# A Helical Minibinder Against a Corallincola TfoX Domain Protein

The starting design is a 93-residue minibinder that sets two helices against a helical patch of a TfoX C-terminal domain-containing protein from Corallincola.

Target sequence: MPARKNSQAWDEIAALPNLGTVSAKMLLAAGIASLTELQALGAVRCFLRVEQQLLKPPSLNLLYALEGALVNTHWCTVKREMGGQLILELDAARQALKA

Starting design: LRELIRFLKRQIRIIRAKFNKYLRKFQVVKRASNAEYAKHGNGGDPGIMKTFREKMDYNIGKQDKYVAEVLETRAELDAAEAELAKLEAALNN

A model of the two together, with the target as the first chain:
Amino acid sequence: MPARKNSQAWDEIAALPNLGTVSAKMLLAAGIASLTELQALGAVRCFLRVEQQLLKPPSLNLLYALEGALVNTHWCTVKREMGGQLILELDAARQALKA
Amino acid sequence: LRELIRFLKRQIRIIRAKFNKYLRKFQVVKRASNAEYAKHGNGGDPGIMKTFREKMDYNIGKQDKYVAEVLETRAELDAAEAELAKLEAALNN
Repeated sequence: MPARKNSQAWDEIAALPNLGTVSAKMLLAAGIASLTELQALGAVRCFLRVEQQLLKPPSLNLLYALEGALVNTHWCTVKREMGGQLILELDAARQALKA
Repeated sequence: LRELIRFLKRQIRIIRAKFNKYLRKFQVVKRASNAEYAKHGNGGDPGIMKTFREKMDYNIGKQDKYVAEVLETRAELDAAEAELAKLEAALNN
């Protein structure tokens, strides 16, 4: 099947590895509607934008899923092999927002 | 009130040093993990791959331990800084 046009942004994000309809809705609510925007921001900044839209923080599994979508790797593998670094990057990004 | 503020500022410095210590320990282990992955991450002899996986499991466990300590000390810092802010506000009233 050919790739869908920009008019189907929910489908584009939901079709990425590790992501689905729920993740796509959260990203859109945070203003992230395309793979290009996800790539430009990176997983940590996308996660923070989603977090800012919610009353409570999203699951860290979303952070791993976002990185996995970017590097075409299953989120379980991302969690195991990159999870610590992503968590510390998230902490640093949170501190930068306070400054 | 001023004595309590001084005490809390000292505690914040201690907690921040602990935070930075665990962060450095994480970075050391992460570099070791990256080096092992660079050698063998694309496969190899079964005996070598068993040793590689054992080393990676050990290093990932240590990474997880140090991340937990970093997050715990972050929580301690946040709490101490919030209390300091309350005391400093009280001093200025």

All structures are computed rather than measured, and every effect on binding is judged from a prediction model's rating of the interface.

On the binder's first helix, Phe26 covers target Gly84, Gln85 and Leu88, while Lys30 hydrogen-bonds to the backbone of target Glu81. On the second, Val67, Val70 and Leu71 gather around target Ile87 and Leu88, and Ile60 leans on target Arg80. Binder Asp57, Arg74 and Asp78 form salt bridges with target Arg80, Asp91 and Lys98, respectively. Mutations are always made in the template, the best binder so far.

## 1. Lys30 to Met

Changing Lys30 to Met is predicted to impair binding severely. Methionine has similar reach but cannot donate a hydrogen bond to the backbone of target Glu81, which may be why the binder is no longer placed with confidence.

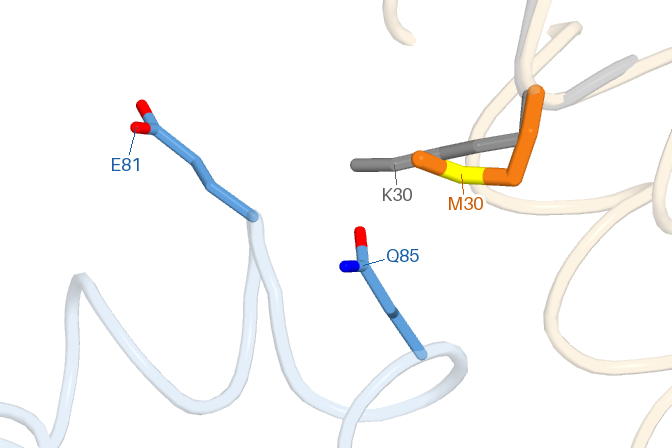
Lys30 to Met, with the old side chain in gray, the new in orange, and target Glu81 and Gln85 in blue. In every panel, a dashed line is a polar contact in that particular model; the discussion ignores those that don't recur across predictions.

## 2. Asp57 to Tyr and Arg74 to Leu

The design with Asp57 to Tyr and Arg74 to Leu is inferior by the score. It lacks the charges that pair with target Arg80 and Asp91, and its pose is uncertain. Either mutation, or both, could be responsible.

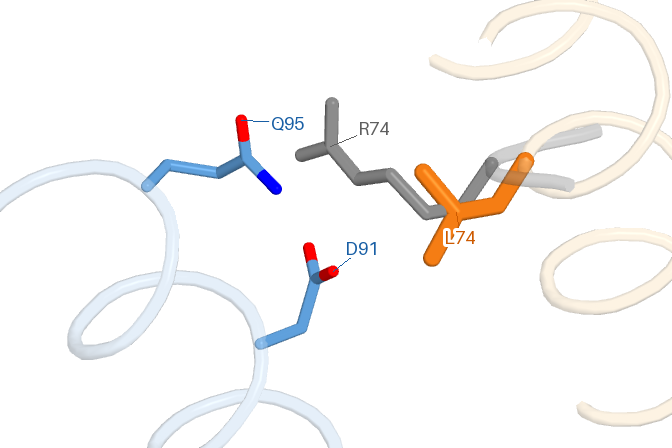
Arg74 to Leu, overlaid on the template's pose beside target Asp91 and Gln95.

## 3. Arg74 to Asp

Arg74 to Asp makes the design far inferior by the score. A short acid replaces the long cation that lies along target Gln95 and pairs with Asp91. Attraction probably turns to repulsion, and no reliable pose emerges.

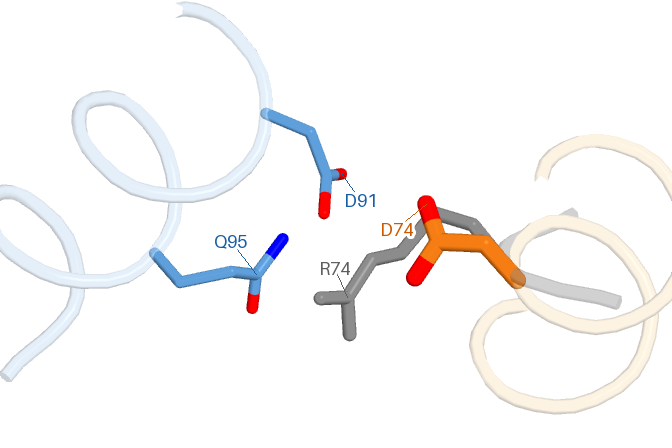
Arg74 to Asp near target Asp91 and Gln95, with the variant laid onto the template's pose.

## 4. Ile60 to Glu and Arg74 to Phe

Together, Ile60 to Glu and Arg74 to Phe greatly impair predicted binding. Glutamate might in principle pair with target Arg80, but it gives up isoleucine's nonpolar surface, and phenylalanine cannot form a salt bridge with target Asp91. The placement is doubtful, and the two effects cannot be separated.

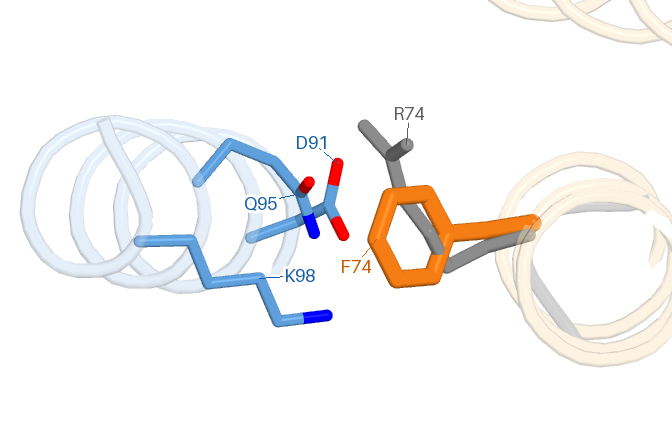
Arg74 to Phe, superimposed on the template's pose with target Asp91, Gln95 and Lys98.

## 5. Phe19 to Tyr

With Phe19 to Tyr, the design is inferior by the score. The original ring only grazes target Asp91, yet adding a hydroxyl leaves the pose uncertain. So faint a contact does not explain the result.

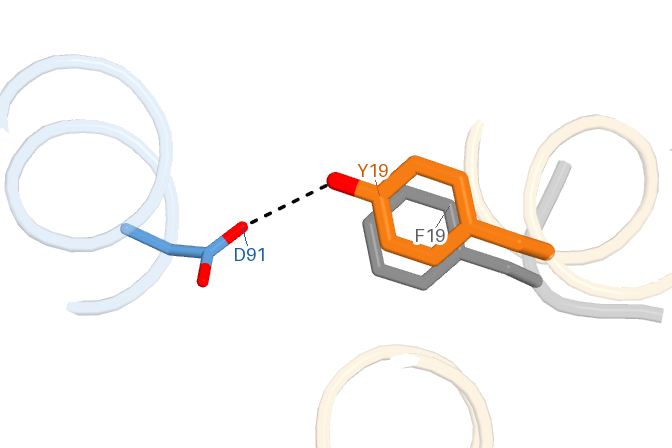
Phe19 to Tyr beside target Asp91.

## 6. Asp57 to Pro

Asp57 to Pro is predicted to impair binding sharply. Proline cannot keep the salt bridge to target Arg80 and, lacking an amide hydrogen, tends to break helices. Both effects may contribute to the absence of a dependable pose.

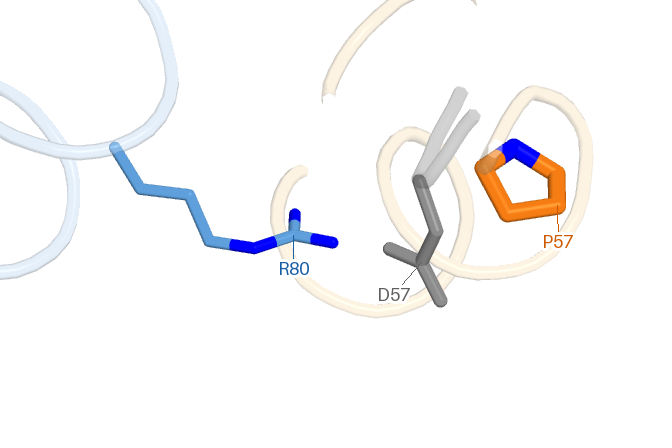
Asp57 to Pro near target Arg80, overlaid on the template's pose.

## 7. Phe19 to Lys and Val67 to Met

Combining Phe19 to Lys with Val67 to Met gives a far inferior score. Val67 nestles against target Gly84, Ile87 and Leu88, where a longer side chain may not fit. Lysine also puts a charge in place of a ring near target Asp91, so the cause remains open, as does the pose.

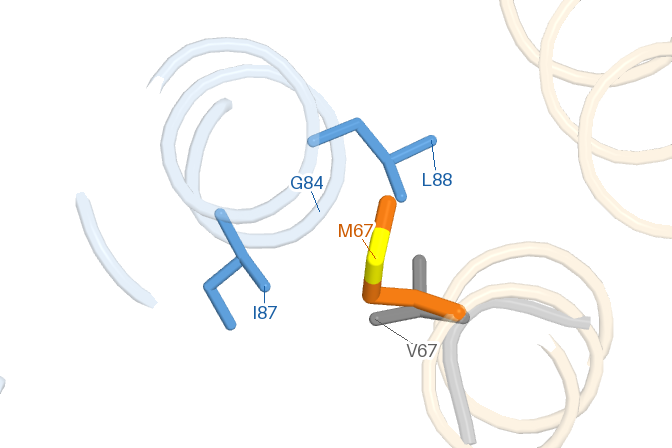
Val67 to Met, laid onto the template's pose among target Gly84, Ile87 and Leu88.

## 8. Arg74 to Lys

Arg74 to Lys strongly impairs predicted binding. The positive charge survives, but confidence in the pose does not. Arginine's longer reach and flat guanidinium group probably let it engage target Asp91 and Gln95 in a way that lysine's amine cannot.

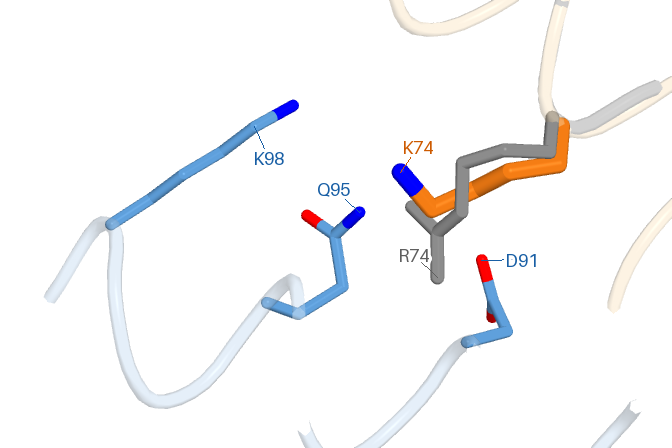
Arg74 to Lys with target Asp91, Gln95 and Lys98, superimposed on the template's pose.

## 9. Val67 to Asp and Arg74 to Lys

Val67 to Asp, paired with Arg74 to Lys, is far inferior by the score, and the binder's position is unresolved. The lysine alone suffices for a large loss. Burying a carboxylate against target Ile87 and Leu88 is also likely to be costly, though that effect is not isolated.

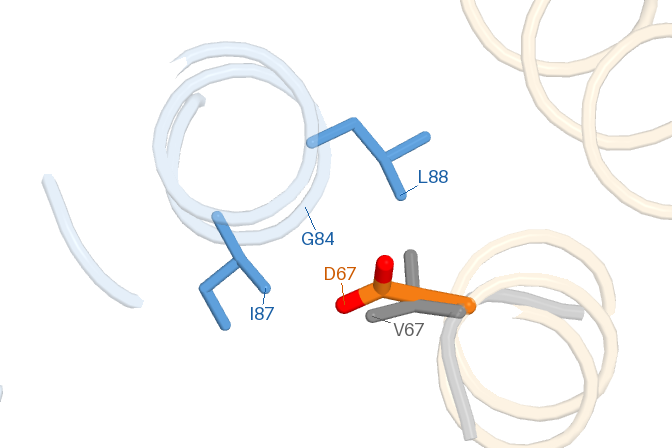
Val67 to Asp, overlaid on the template's pose beside target Gly84, Ile87 and Leu88.

## 10. Asp57 to Gln

Changing Asp57 to Gln is predicted to impair binding greatly. Glutamine suits a helix, yet like proline it yields no trustworthy pose. The lost salt bridge to target Arg80 is a plausible common cause.

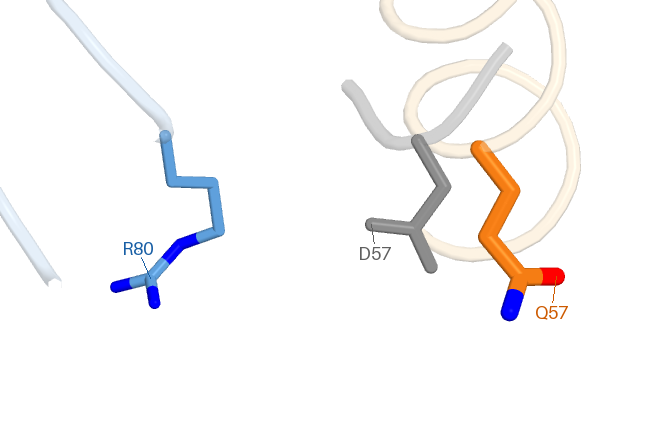
Asp57 to Gln beside target Arg80.

## 11. Phe26 to Ile and Ile60 to Val

Phe26 to Ile with Ile60 to Val leaves the score essentially unchanged. Ile26 makes no lasting contact, Val60 only brushes target Arg80, and binder Lys30 loses its hydrogen bond. The pose shifts, however, so that binder Arg16 bonds to the backbone of target Leu88 and binder Phe19 meets target Gly84 and Gln85, apparently in compensation. The starting design remains the template.

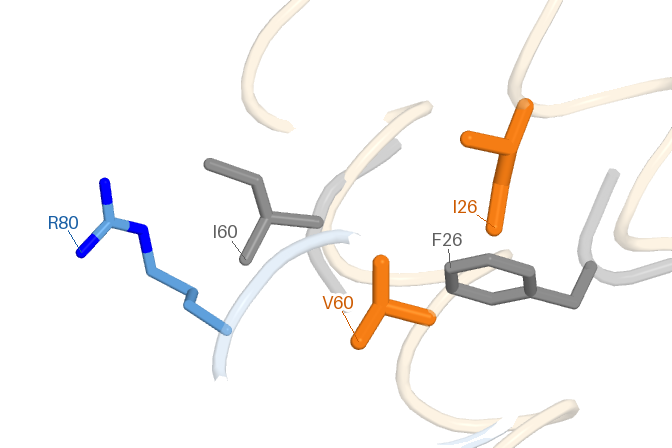
Phe26 to Ile and Ile60 to Val with target Arg80, the old binder laid onto the new pose.

## 12. Lys30 to Met and Asp57 to Val

The design bearing Lys30 to Met and Asp57 to Val is far inferior by the score. Nonpolar side chains cannot maintain the polar links to target Glu81 and Arg80, and no clear pose results. Since the methionine alone causes a large loss, valine's share is unknown.

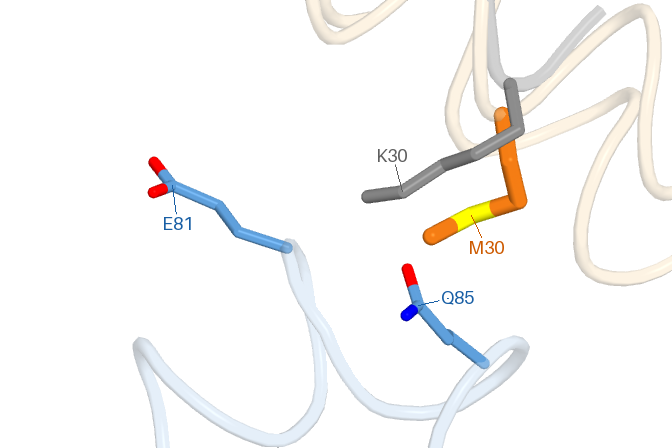
Lys30 to Met near target Glu81 and Gln85, overlaid on the template's pose.

## 13. Lys30 to Gln and Arg74 to Lys

Lys30 to Gln and Arg74 to Lys jointly impair predicted binding by a wide margin. Glutamine could still donate a hydrogen bond to target Glu81, but the pose is too uncertain to tell. Lys74, already unfavorable alone, could account for the result.

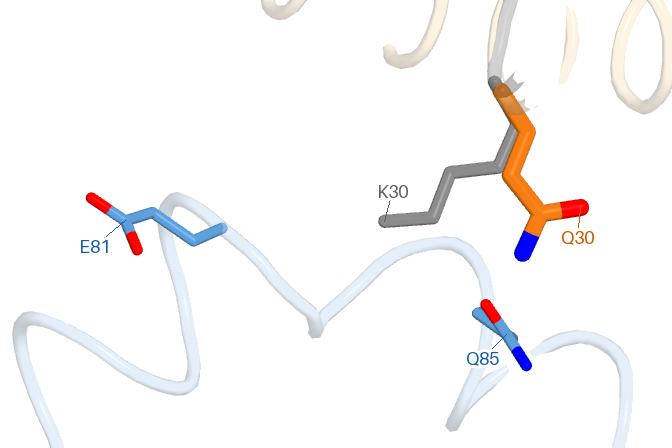
Lys30 to Gln, superimposed on the template's pose with target Glu81 and Gln85.

## 14. Val70 to Trp

Val70 to Trp produces a far inferior score. Valine fits against target Leu88, whereas the bulky indole probably holds the helices apart, consistent with the lack of a well-defined placement.

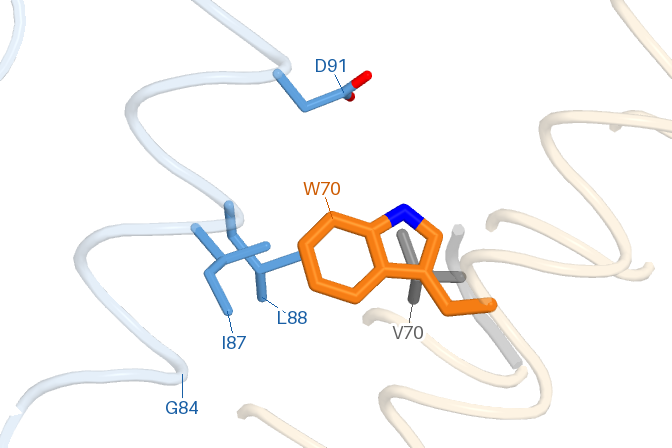
Val70 to Trp, laid onto the template's pose among target Gly84, Ile87, Leu88 and Asp91.

## 15. Glu69 to Gln and Asp78 to Asn

Glu69 to Gln with Asp78 to Asn is predicted to improve binding. Position 69 has no stable target contact before or after, while position 78 trades its salt bridge with target Lys98 for glancing contact with target Gln95 and Lys98. These contacts do not explain the gain, and neither mutation can be credited alone. Both enter the template.

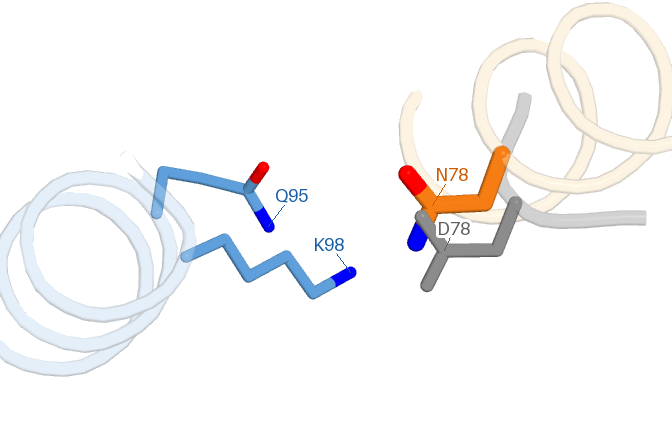
Asp78 to Asn beside target Gln95 and Lys98.

## 16. Arg16 to Tyr

With Arg16 to Tyr, the design is superior to the new template by the score. The arginine has no regular partner, but tyrosine rests on target Leu88 and hydrogen-bonds to that residue's backbone and to target Asp91. A ring with a polar tip seems well matched to this mixed surface. The pose shifts, and binder Phe19 takes over from Phe26 against target Gly84, Gln85 and Leu88. Tyr16 is carried forward.

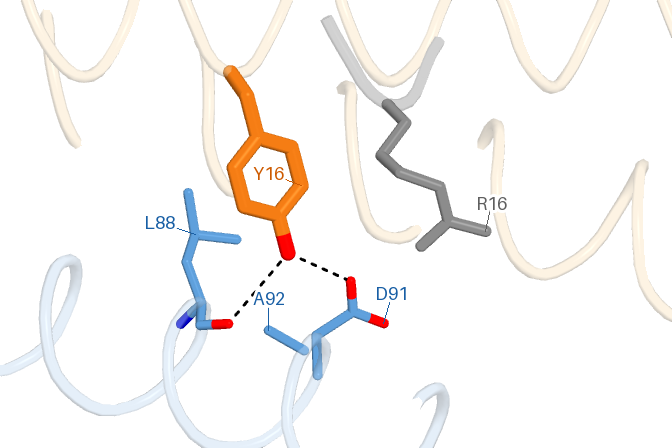
Arg16 to Tyr with target Leu88, Asp91 and Ala92, the old binder laid onto the new pose.

## 17. Arg74 to Glu

Arg74 to Glu is predicted to impair binding severely. In the template, arginine pairs with target Asp91 and hydrogen-bonds to target Gln95. Glutamate presumably repels that aspartate, and the pose becomes unreliable. Arg74 stays.

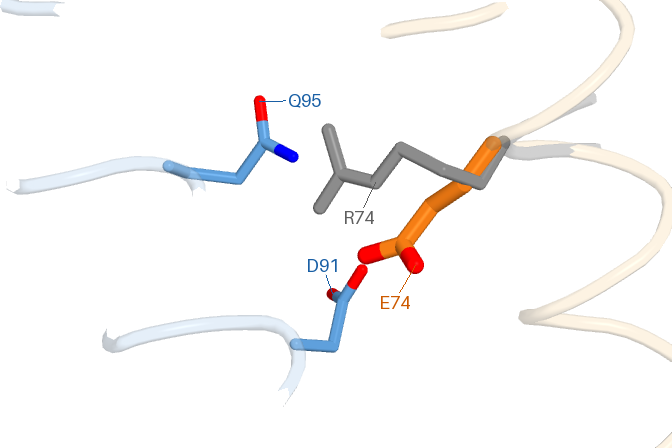
Arg74 to Glu near target Asp91 and Gln95, overlaid on the template's pose.

## 18. Met56 to Glu

Met56 to Glu is superior by the score and is kept. Methionine makes no consistent contact, whereas glutamate forms a salt bridge with target Arg80. Binder Asp57 regains its own bridge to that arginine, and binder Ile60 loses a contact with target Glu81. Binder Arg53 and Lys30 also come close to target Arg80, where the acids plausibly offset the crowding of positive charge.

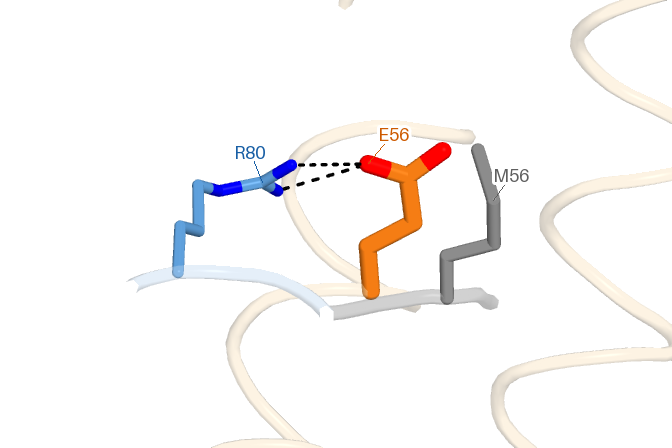
Met56 to Glu beside target Arg80.

## What the target wants from a binder

Design 18 is the best overall, far superior to the start by the score and with a confidently predicted interface. It carries Arg16 to Tyr, Met56 to Glu, Glu69 to Gln and Asp78 to Asn.

Final design: LRELIRFLKRQIRIIYAKFNKYLRKFQVVKRASNAEYAKHGNGGDPGIMKTFREKEDYNIGKQDKYVAQVLETRAELNAAEAELAKLEAALNN

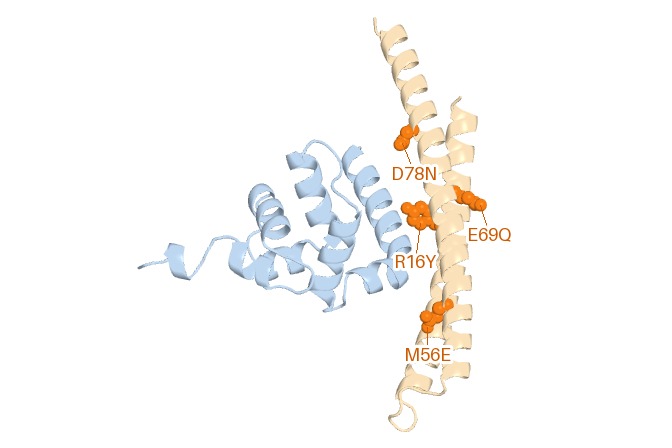
The final complex, with the target in pale blue, the binder in pale orange, and side chains that differ from the start as orange spheres.

The predictions favor a close-fitting nonpolar center. Target Gly84, Ile87 and Leu88 take the aliphatic side chains of binder Val67, Val70 and Leu71. From the binder's first helix, Phe19 and Tyr16 add aromatic cover over target Leu88, with the tyrosine also supplying hydrogen bonds.

Around this center, the predictions favor specific polar partners. Target Asp91 calls for arginine at binder position 74, where even lysine fares poorly. Target Arg80 favors acids at binder positions 56 and 57, with Ile60 alongside, and target Glu81 pairs with binder Lys30. At the far end, target Lys98 hydrogen-bonds to binder Asn78 and forms a salt bridge with the binder's own Glu81, so position 78 need not be acidic.

The predictions argue most clearly against replacing binder Arg74, removing the charge from Lys30 or Asp57, and putting a bulky ring at position 70. Tyrosine at position 19 is disfavored in the starting design, while the case against extra length or charge at position 67 rests only on paired mutations.